Biochemist: The target is peptidase S14 ClpP from an unclassified Mesorhizobium.

Target sequence: MIDDTVVTKALDDLKAVRSGEDDLYVEIDTPGGDADGARRLALEFKLFLKHSGRNGYIIGKNTVYSAGVTVLAAFPKACRFLCPQAVLLIHERRLEKDLVLNGPIRSCLQIVREQLALLETAERLENEGFADLVQGSRTSLEELRDHALTNCYLMAARALELGLVEDIAD

Starting binder: MKRKLYAYADDDYVYVYDEEGNLLARMKRKNAKALLALVLLALLSSEEESSAIQIFSSKELNEKFPIKTKFEFEIN

The predicted pose of the binder on its target:
Amino acid sequence: MIDDTVVTKALDDLKAVRSGEDDLYVEIDTPGGDADGARRLALEFKLFLKHSGRNGYIIGKNTVYSAGVTVLAAFPKACRFLCPQAVLLIHERRLEKDLVLNGPIRSCLQIVREQLALLETAERLENEGFADLVQGSRTSLEELRDHALTNCYLMAARALELGLVEDIAD
Amino acid sequence: MKRKLYAYADDDYVYVYDEEGNLLARMKRKNAKALLALVLLALLSSEEESSAIQIFSSKELNEKFPIKTKFEFEIN
């Protein structure tokens, strides 16, 4: 599960790699977790790859679900790999929040407008992540989003077939 | 704990075996350097703590799996 502890350790490990001269190798096996934490890691990996002059590679082992896919997608397709048994879960972010409208009409309107703005921001960030994932693939952004509506589980071979990863470690 | 891995290559693939002769990985030669490093990471799952994300450098991999058998990969 991606949480603050996992993110902090990963950032510390990345700092150690930055202080050396070696390429970056990442293993991921996660049922998902904190989407914002995953986006933070993804940004740091992208910055490393862009500015370090070094190569970086990532392998998904068994489970690369949800927020884990965000981390995988931070690497270019040519640098993404899966174990043969790995499964990707691609799905839309879920809102699990009760919205209570009880009070003056103006106050209720403001609550709804704030929630709309948050949802629009979340949708934009999700689309950016999906765009990263499909770049260089045989899948369009629209096709990926259609799959994500129904909680798309992709076996490693299928992810390879769609061009979402470079190769299978078979 | 030290583990020995054995790698063999033909024109198209690199094969990685453990000390017991089990085939652990087969990878295309064009990707072999990166894939071998990643296969070594995958072998950590049963002996290592459960972590959602692990990050390694080439130096860290060599320290964790000290070379007893030379791994050589030809990338064209």

Structural biologist: Every structure and binding outcome here is computed, and none has been checked by experiment.

Biochemist: Are the binder mutations Arg26Lys and Ile53Tyr likely to strengthen binding?

Structural biologist: No, they probably weaken it, and the variant has no reliable placement on the target. Binder Arg26 pairs backbones with target Asp170, which lysine could also do. Binder Ile53, in a strand, nestles among target Ile2, Val6, Ile28 and Val71. Tyrosine may be too large and polar for that greasy site, though either mutation could be responsible.

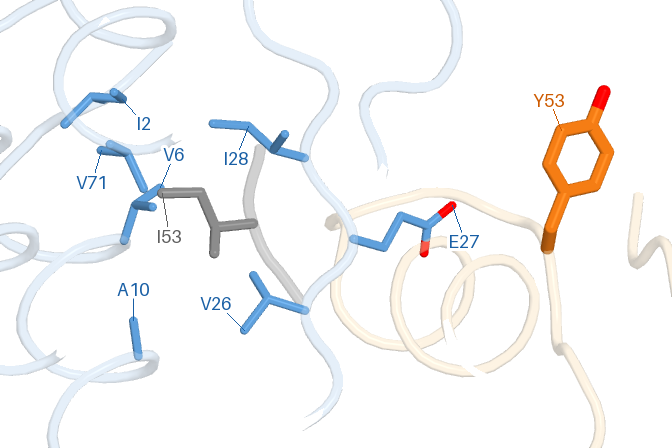
Ile53Tyr overlaid on the earlier pose near target Ile2, Val6, Ile28 and Val71, with the old side chain gray, the new one orange and target residues blue. In every panel, a dashed line is a polar contact in that particular model; the text counts only contacts that most of the models share.

Biochemist: Hypothetically, would Lys30Glu with Ala34Glu make binding worse or better?

Structural biologist: Worse, by prediction, with no dependable pose. Binder Lys30, in a loop, grazes target Glu166, and Ala34, in the first helix, rests against target Tyr57. The glutamates plausibly bring like charges together and crowd an aromatic surface.

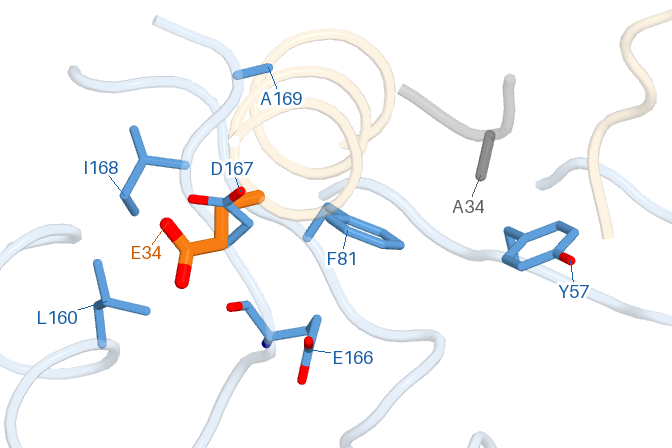
Ala34Glu overlaid on the earlier pose near target Tyr57 and Phe81.

Biochemist: Is Arg26Asp with Lys28Arg an upgrade?

Structural biologist: No, a predicted downgrade, again without a trustworthy pose. These binder strand positions meet target Asp170 and Asp167, respectively. Arginine preserves the charge at 28, but aspartate at 26 may be repelled by this acidic tail.

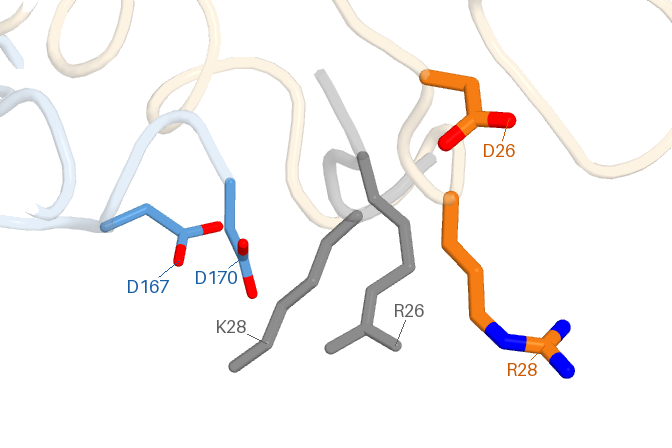
Arg26Asp and Lys28Arg overlaid on the earlier pose beside target Asp167 and Asp170.

Biochemist: Are Leu35Tyr and Ser58Asp likely to tighten binding?

Structural biologist: No, they probably loosen it, and the placement becomes uncertain. Binder Leu35, in the first helix, touches target Phe81, Asp167 and Ala169, where tyrosine may not fit. Ser58, in the second helix, lies against target Tyr25, and aspartate there would add negative charge near target Asp22 and Asp23.

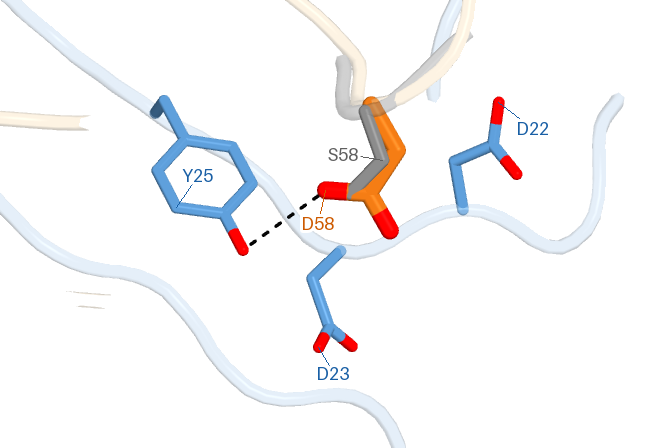
Ser58Asp with target Asp22, Asp23 and Tyr25.

Biochemist: Would Leu41Asn with Ile55Phe make a worse binder or a better one?

Structural biologist: Worse, the prediction says, and no convincing complex emerges. The binder's helical Leu41 covers target Tyr25 and Glu27, while its strand residue Ile55 fits among target Ala10, Asp13, Leu24, Val26 and Phe45. Asparagine gives up hydrophobic surface, and phenylalanine may overfill its pocket.

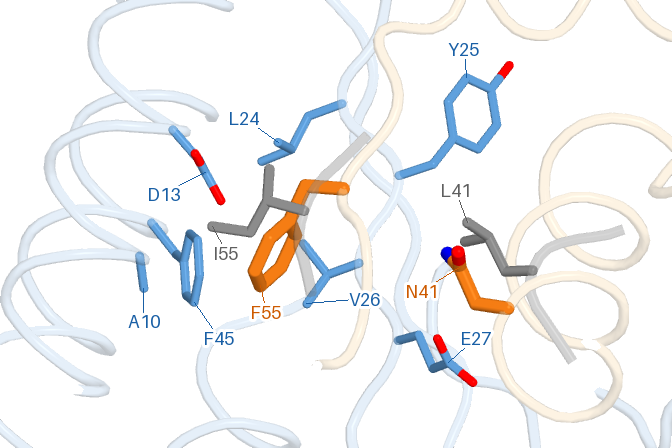
Leu41Asn and Ile55Phe overlaid on the earlier pose near target Ala10, Tyr25, Val26, Glu27 and Phe45.

Biochemist: Is Asp11Glu with Ala37Gly an upgrade?

Structural biologist: Yes, a large predicted upgrade, and it becomes the running best. Binder loop position 11 has no lasting target contact either way. In the first helix, Ala37 presses against target Tyr25, whereas glycine only brushes it. Binder Leu38 now reaches Tyr25, Lys33 makes a backbone hydrogen bond to it, and Lys30 forms a salt bridge with target Glu166. Contacts with target Asp167, Ile58 and Asp22 are lost by binder Leu35, Leu38 and Ser57, respectively. Removing the methyl may let the helix settle better, but neither mutation is tested alone.

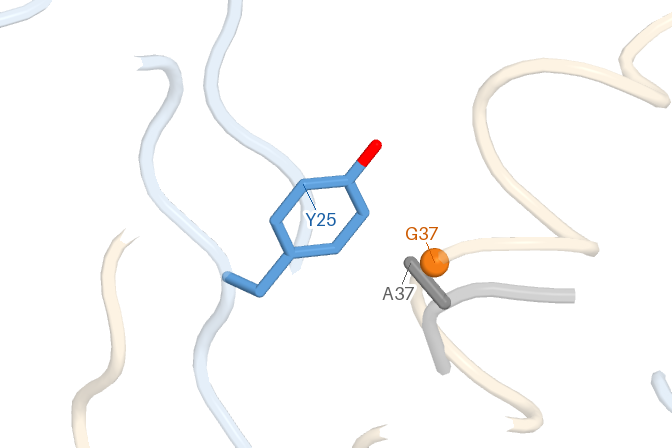
Ala37Gly beside target Tyr25.

Biochemist: On that new background, are Ala52Leu and Phe56Met likely to strengthen binding?

Structural biologist: No, they probably weaken it greatly, leaving no credible pose. Binder Ala52, just before a strand, touches target Val6 and pairs backbones with target Asp29. Phe56, within that strand, pairs with target Tyr25. Backbone bonds need no particular side chain, so crowding by leucine or lost support from the aromatic ring might be disturbing the strand.

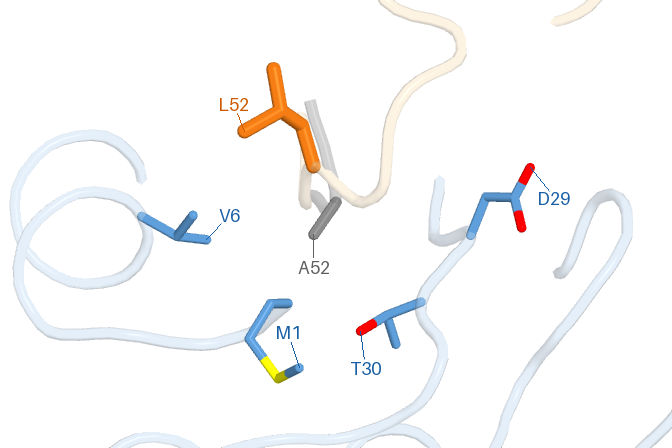
Ala52Leu near target Met1, Val6, Asp29 and Thr30.

Biochemist: Hypothetically, would Ala42Gln with Ser46Ala leave binding worse or better?

Structural biologist: Better, as modelled, so both join the running best. Both sit in the binder's first helix. Ala42 just skims target Glu27, and the longer glutamine also lightly reaches target Ile59 and Cys83. Position 46 makes no consistent contact before or after. Alanine may steady the helix, but these faint contacts explain little.

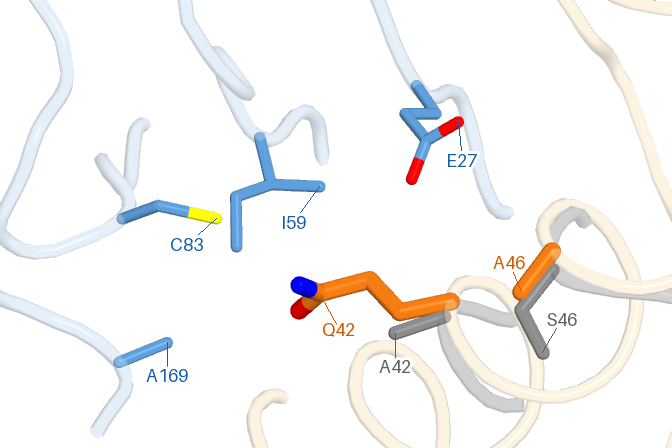
Ala42Gln and Ser46Ala with target Glu27, Ile59 and Cys83.

Biochemist: Is Lys59Ile with Leu61Ile an upgrade?

Structural biologist: No, a steep predicted downgrade. In the binder's second helix, Lys59 lies against target Asp22; isoleucine makes a backbone hydrogen bond there but lacks the complementary charge. Leu61 leans on target Tyr25, which isoleucine hardly reaches. Binder Ser58 loses its hydrogen bonds to target Asp23, and Lys33 its bond to Tyr25, despite gains elsewhere, such as binder Ile53 meeting target Val71. Isoleucine branches close to the backbone and may distort this helix.

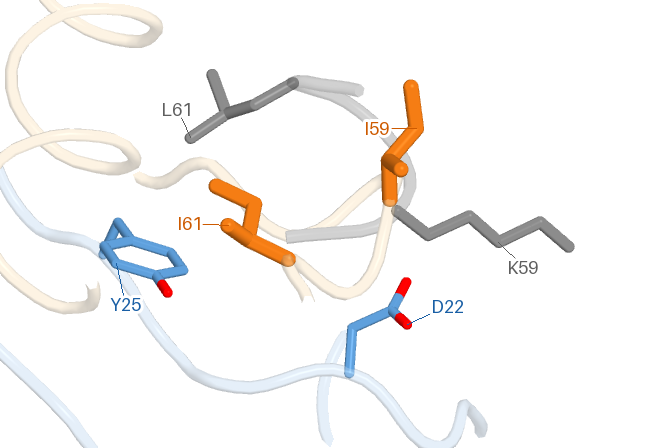
Lys59Ile and Leu61Ile beside target Asp22 and Tyr25.

Biochemist: Are Gln54Arg and Ile55Ser likely to improve binding?

Structural biologist: No, they probably weaken it sharply, and the pose is no longer reliable. Binder Gln54 pairs backbones with target Glu27, which arginine could in principle maintain. Serine, however, would leave Ile55's pocket at target Ala10, Val26 and Phe45 largely empty. Together with the phenylalanine variant, this suggests the pocket prefers a medium aliphatic side chain.

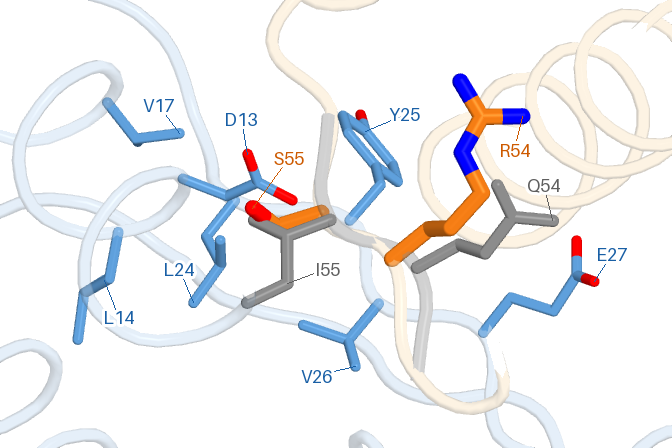
Gln54Arg and Ile55Ser near target Asp13, Leu24, Val26 and Glu27.

Biochemist: Would Gln42Glu with Ala52Arg make binding worse or better?

Structural biologist: Much worse, by prediction. Glutamate at binder position 42 loses the light touch on target Ile59 and puts a negative charge near target Glu27. Arginine at 52 keeps the backbone bond to target Asp29 but trades contact with Val6 for Thr30. As with leucine, a larger residue may not fit where alanine does.

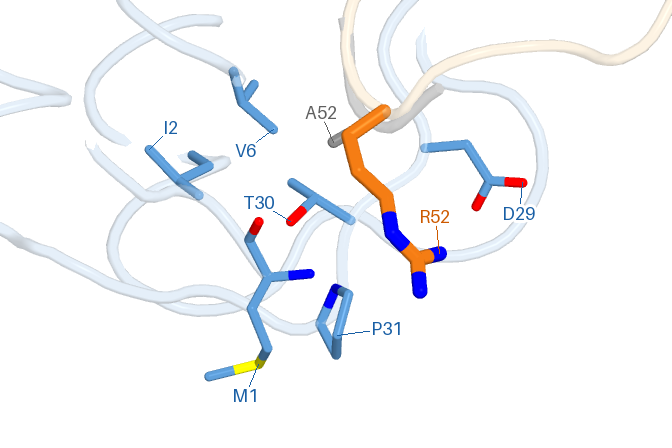
Ala52Arg near target Val6, Asp29 and Thr30.

Biochemist: Is Gly37Asn with Ser57Met an upgrade?

Structural biologist: No, a large computed downgrade, with no well-defined placement. Binder Gly37 passes close to target Tyr25, and Ser57, at the strand's end, touches target Val17. Both replacements add bulk. Tight space at 37 would also fit the earlier gain with glycine, though methionine could be the problem.

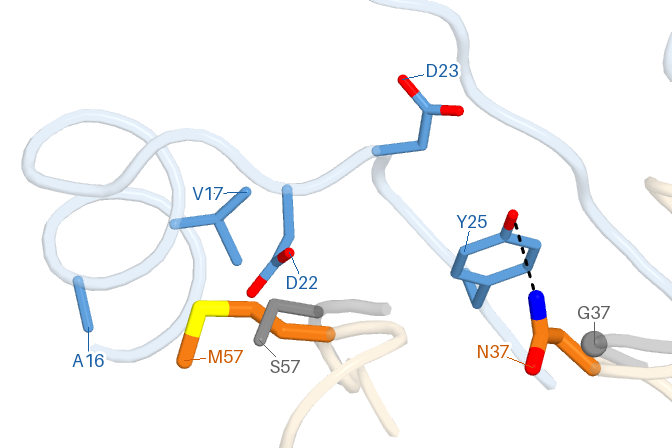
Gly37Asn and Ser57Met near target Val17 and Tyr25.

Biochemist: Are Ile53Arg and Leu61Ala likely to strengthen binding?

Structural biologist: No, they probably weaken it severely, and no dependable pose remains. Arginine brings charge to binder Ile53's hydrophobic site at target Ile2, Val6 and Ile28, which, like tyrosine, it probably suits poorly. Alanine is presumably too short to replace binder Leu61 against target Tyr25.

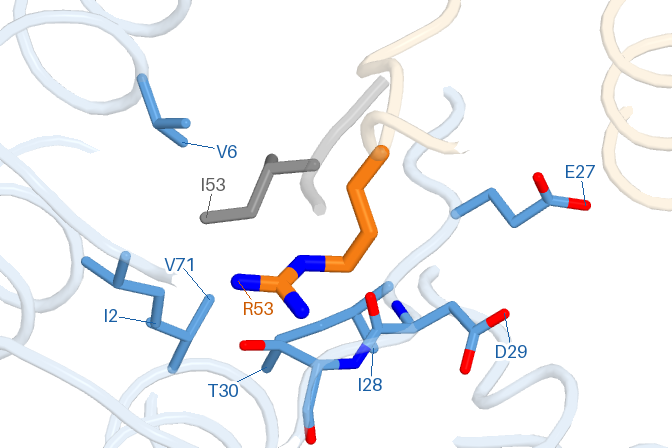
Ile53Arg overlaid on the earlier pose near target Ile2, Val6 and Ile28.

Biochemist: Hypothetically, would Leu40Ala with Lys70Asp make binding worse or better?

Structural biologist: Far better in the prediction, making this the running best. Neither binder position, 40 in the first helix or 70 in a loop, holds a steady target contact before or after. Elsewhere, binder Arg26 gains a backbone pairing with target Asp170, and Met27 settles against target Phe81 and Asp167. Binder Leu35 lets go of target Phe81 and Ala169, and Leu38 of Tyr57. The effect appears indirect, and the contacts do not reveal its cause.

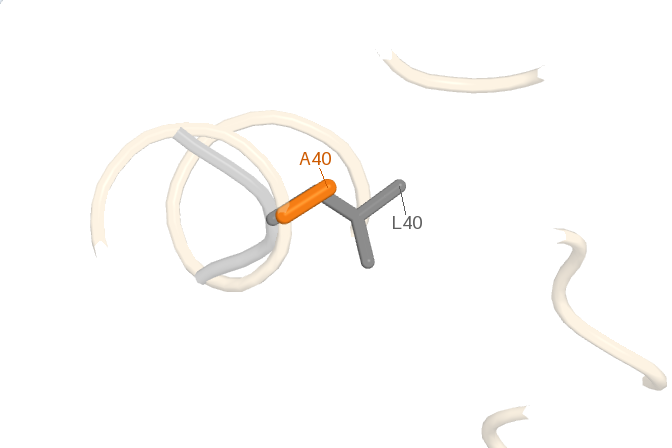
Leu40Ala, with no target residue near enough to draw.

Biochemist: Is Ala34Ile with Leu61Phe an upgrade?

Structural biologist: No, a large predicted downgrade. Isoleucine at binder position 34 touches target Tyr57 and Phe81 just as alanine does, while phenylalanine at 61 loses target Tyr25. Also gone are binder Met27's contact with target Ile168, Lys28's backbone bond to Asp167 and Lys33's salt bridge with Asp23. The extra bulk may be shifting the helices.

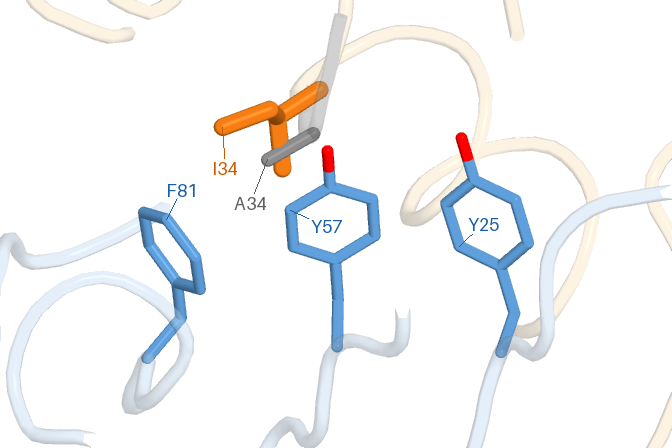
Ala34Ile with target Tyr25, Tyr57 and Phe81.

Biochemist: Which design is best overall?

Structural biologist: The one carrying Asp11Glu, Ala37Gly, Leu40Ala, Ala42Gln, Ser46Ala and Lys70Asp. It is predicted to bind far better than the start, with a confidently modelled interface.

Final binder: MKRKLYAYADEDYVYVYDEEGNLLARMKRKNAKALLGLVALQLLSAEEESSAIQIFSSKELNEKFPIKTDFEFEIN

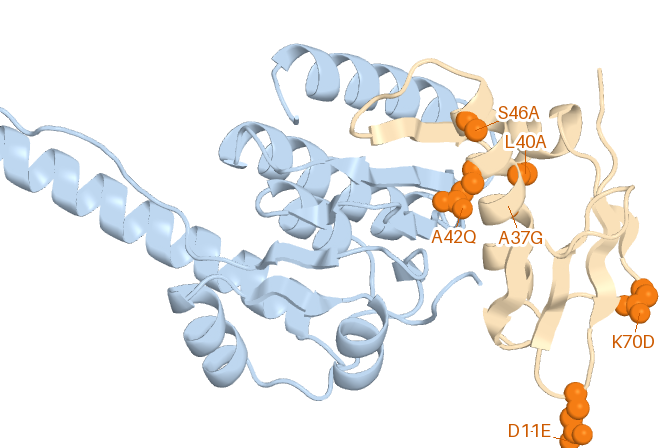
The whole final complex, with the target pale blue, the binder pale orange and side chains that differ from the start as orange spheres.

Biochemist: What does this target want from a binder?

Structural biologist: The predictions favor backbone pairing at two sites: binder residues 52, 54 and 56 along target Asp29, Glu27 and Tyr25, and binder Arg26 with target Asp170. They favor medium aliphatic side chains at binder 53 and 55 for the hydrophobic pockets, leucines at 38, 41 and 61 around target Tyr25, and Met27 against target Phe81. Binder positions 34, 37 and 52 seem best kept small, and lysines at 30, 33 and 59 complement target Glu166, Asp23 and Asp22.

They disfavor bulk at those tight positions, polar or aromatic replacements for the two isoleucines, and new negative charges facing the target's acidic patches. Since the mutations all come in pairs, each single-position preference remains an inference.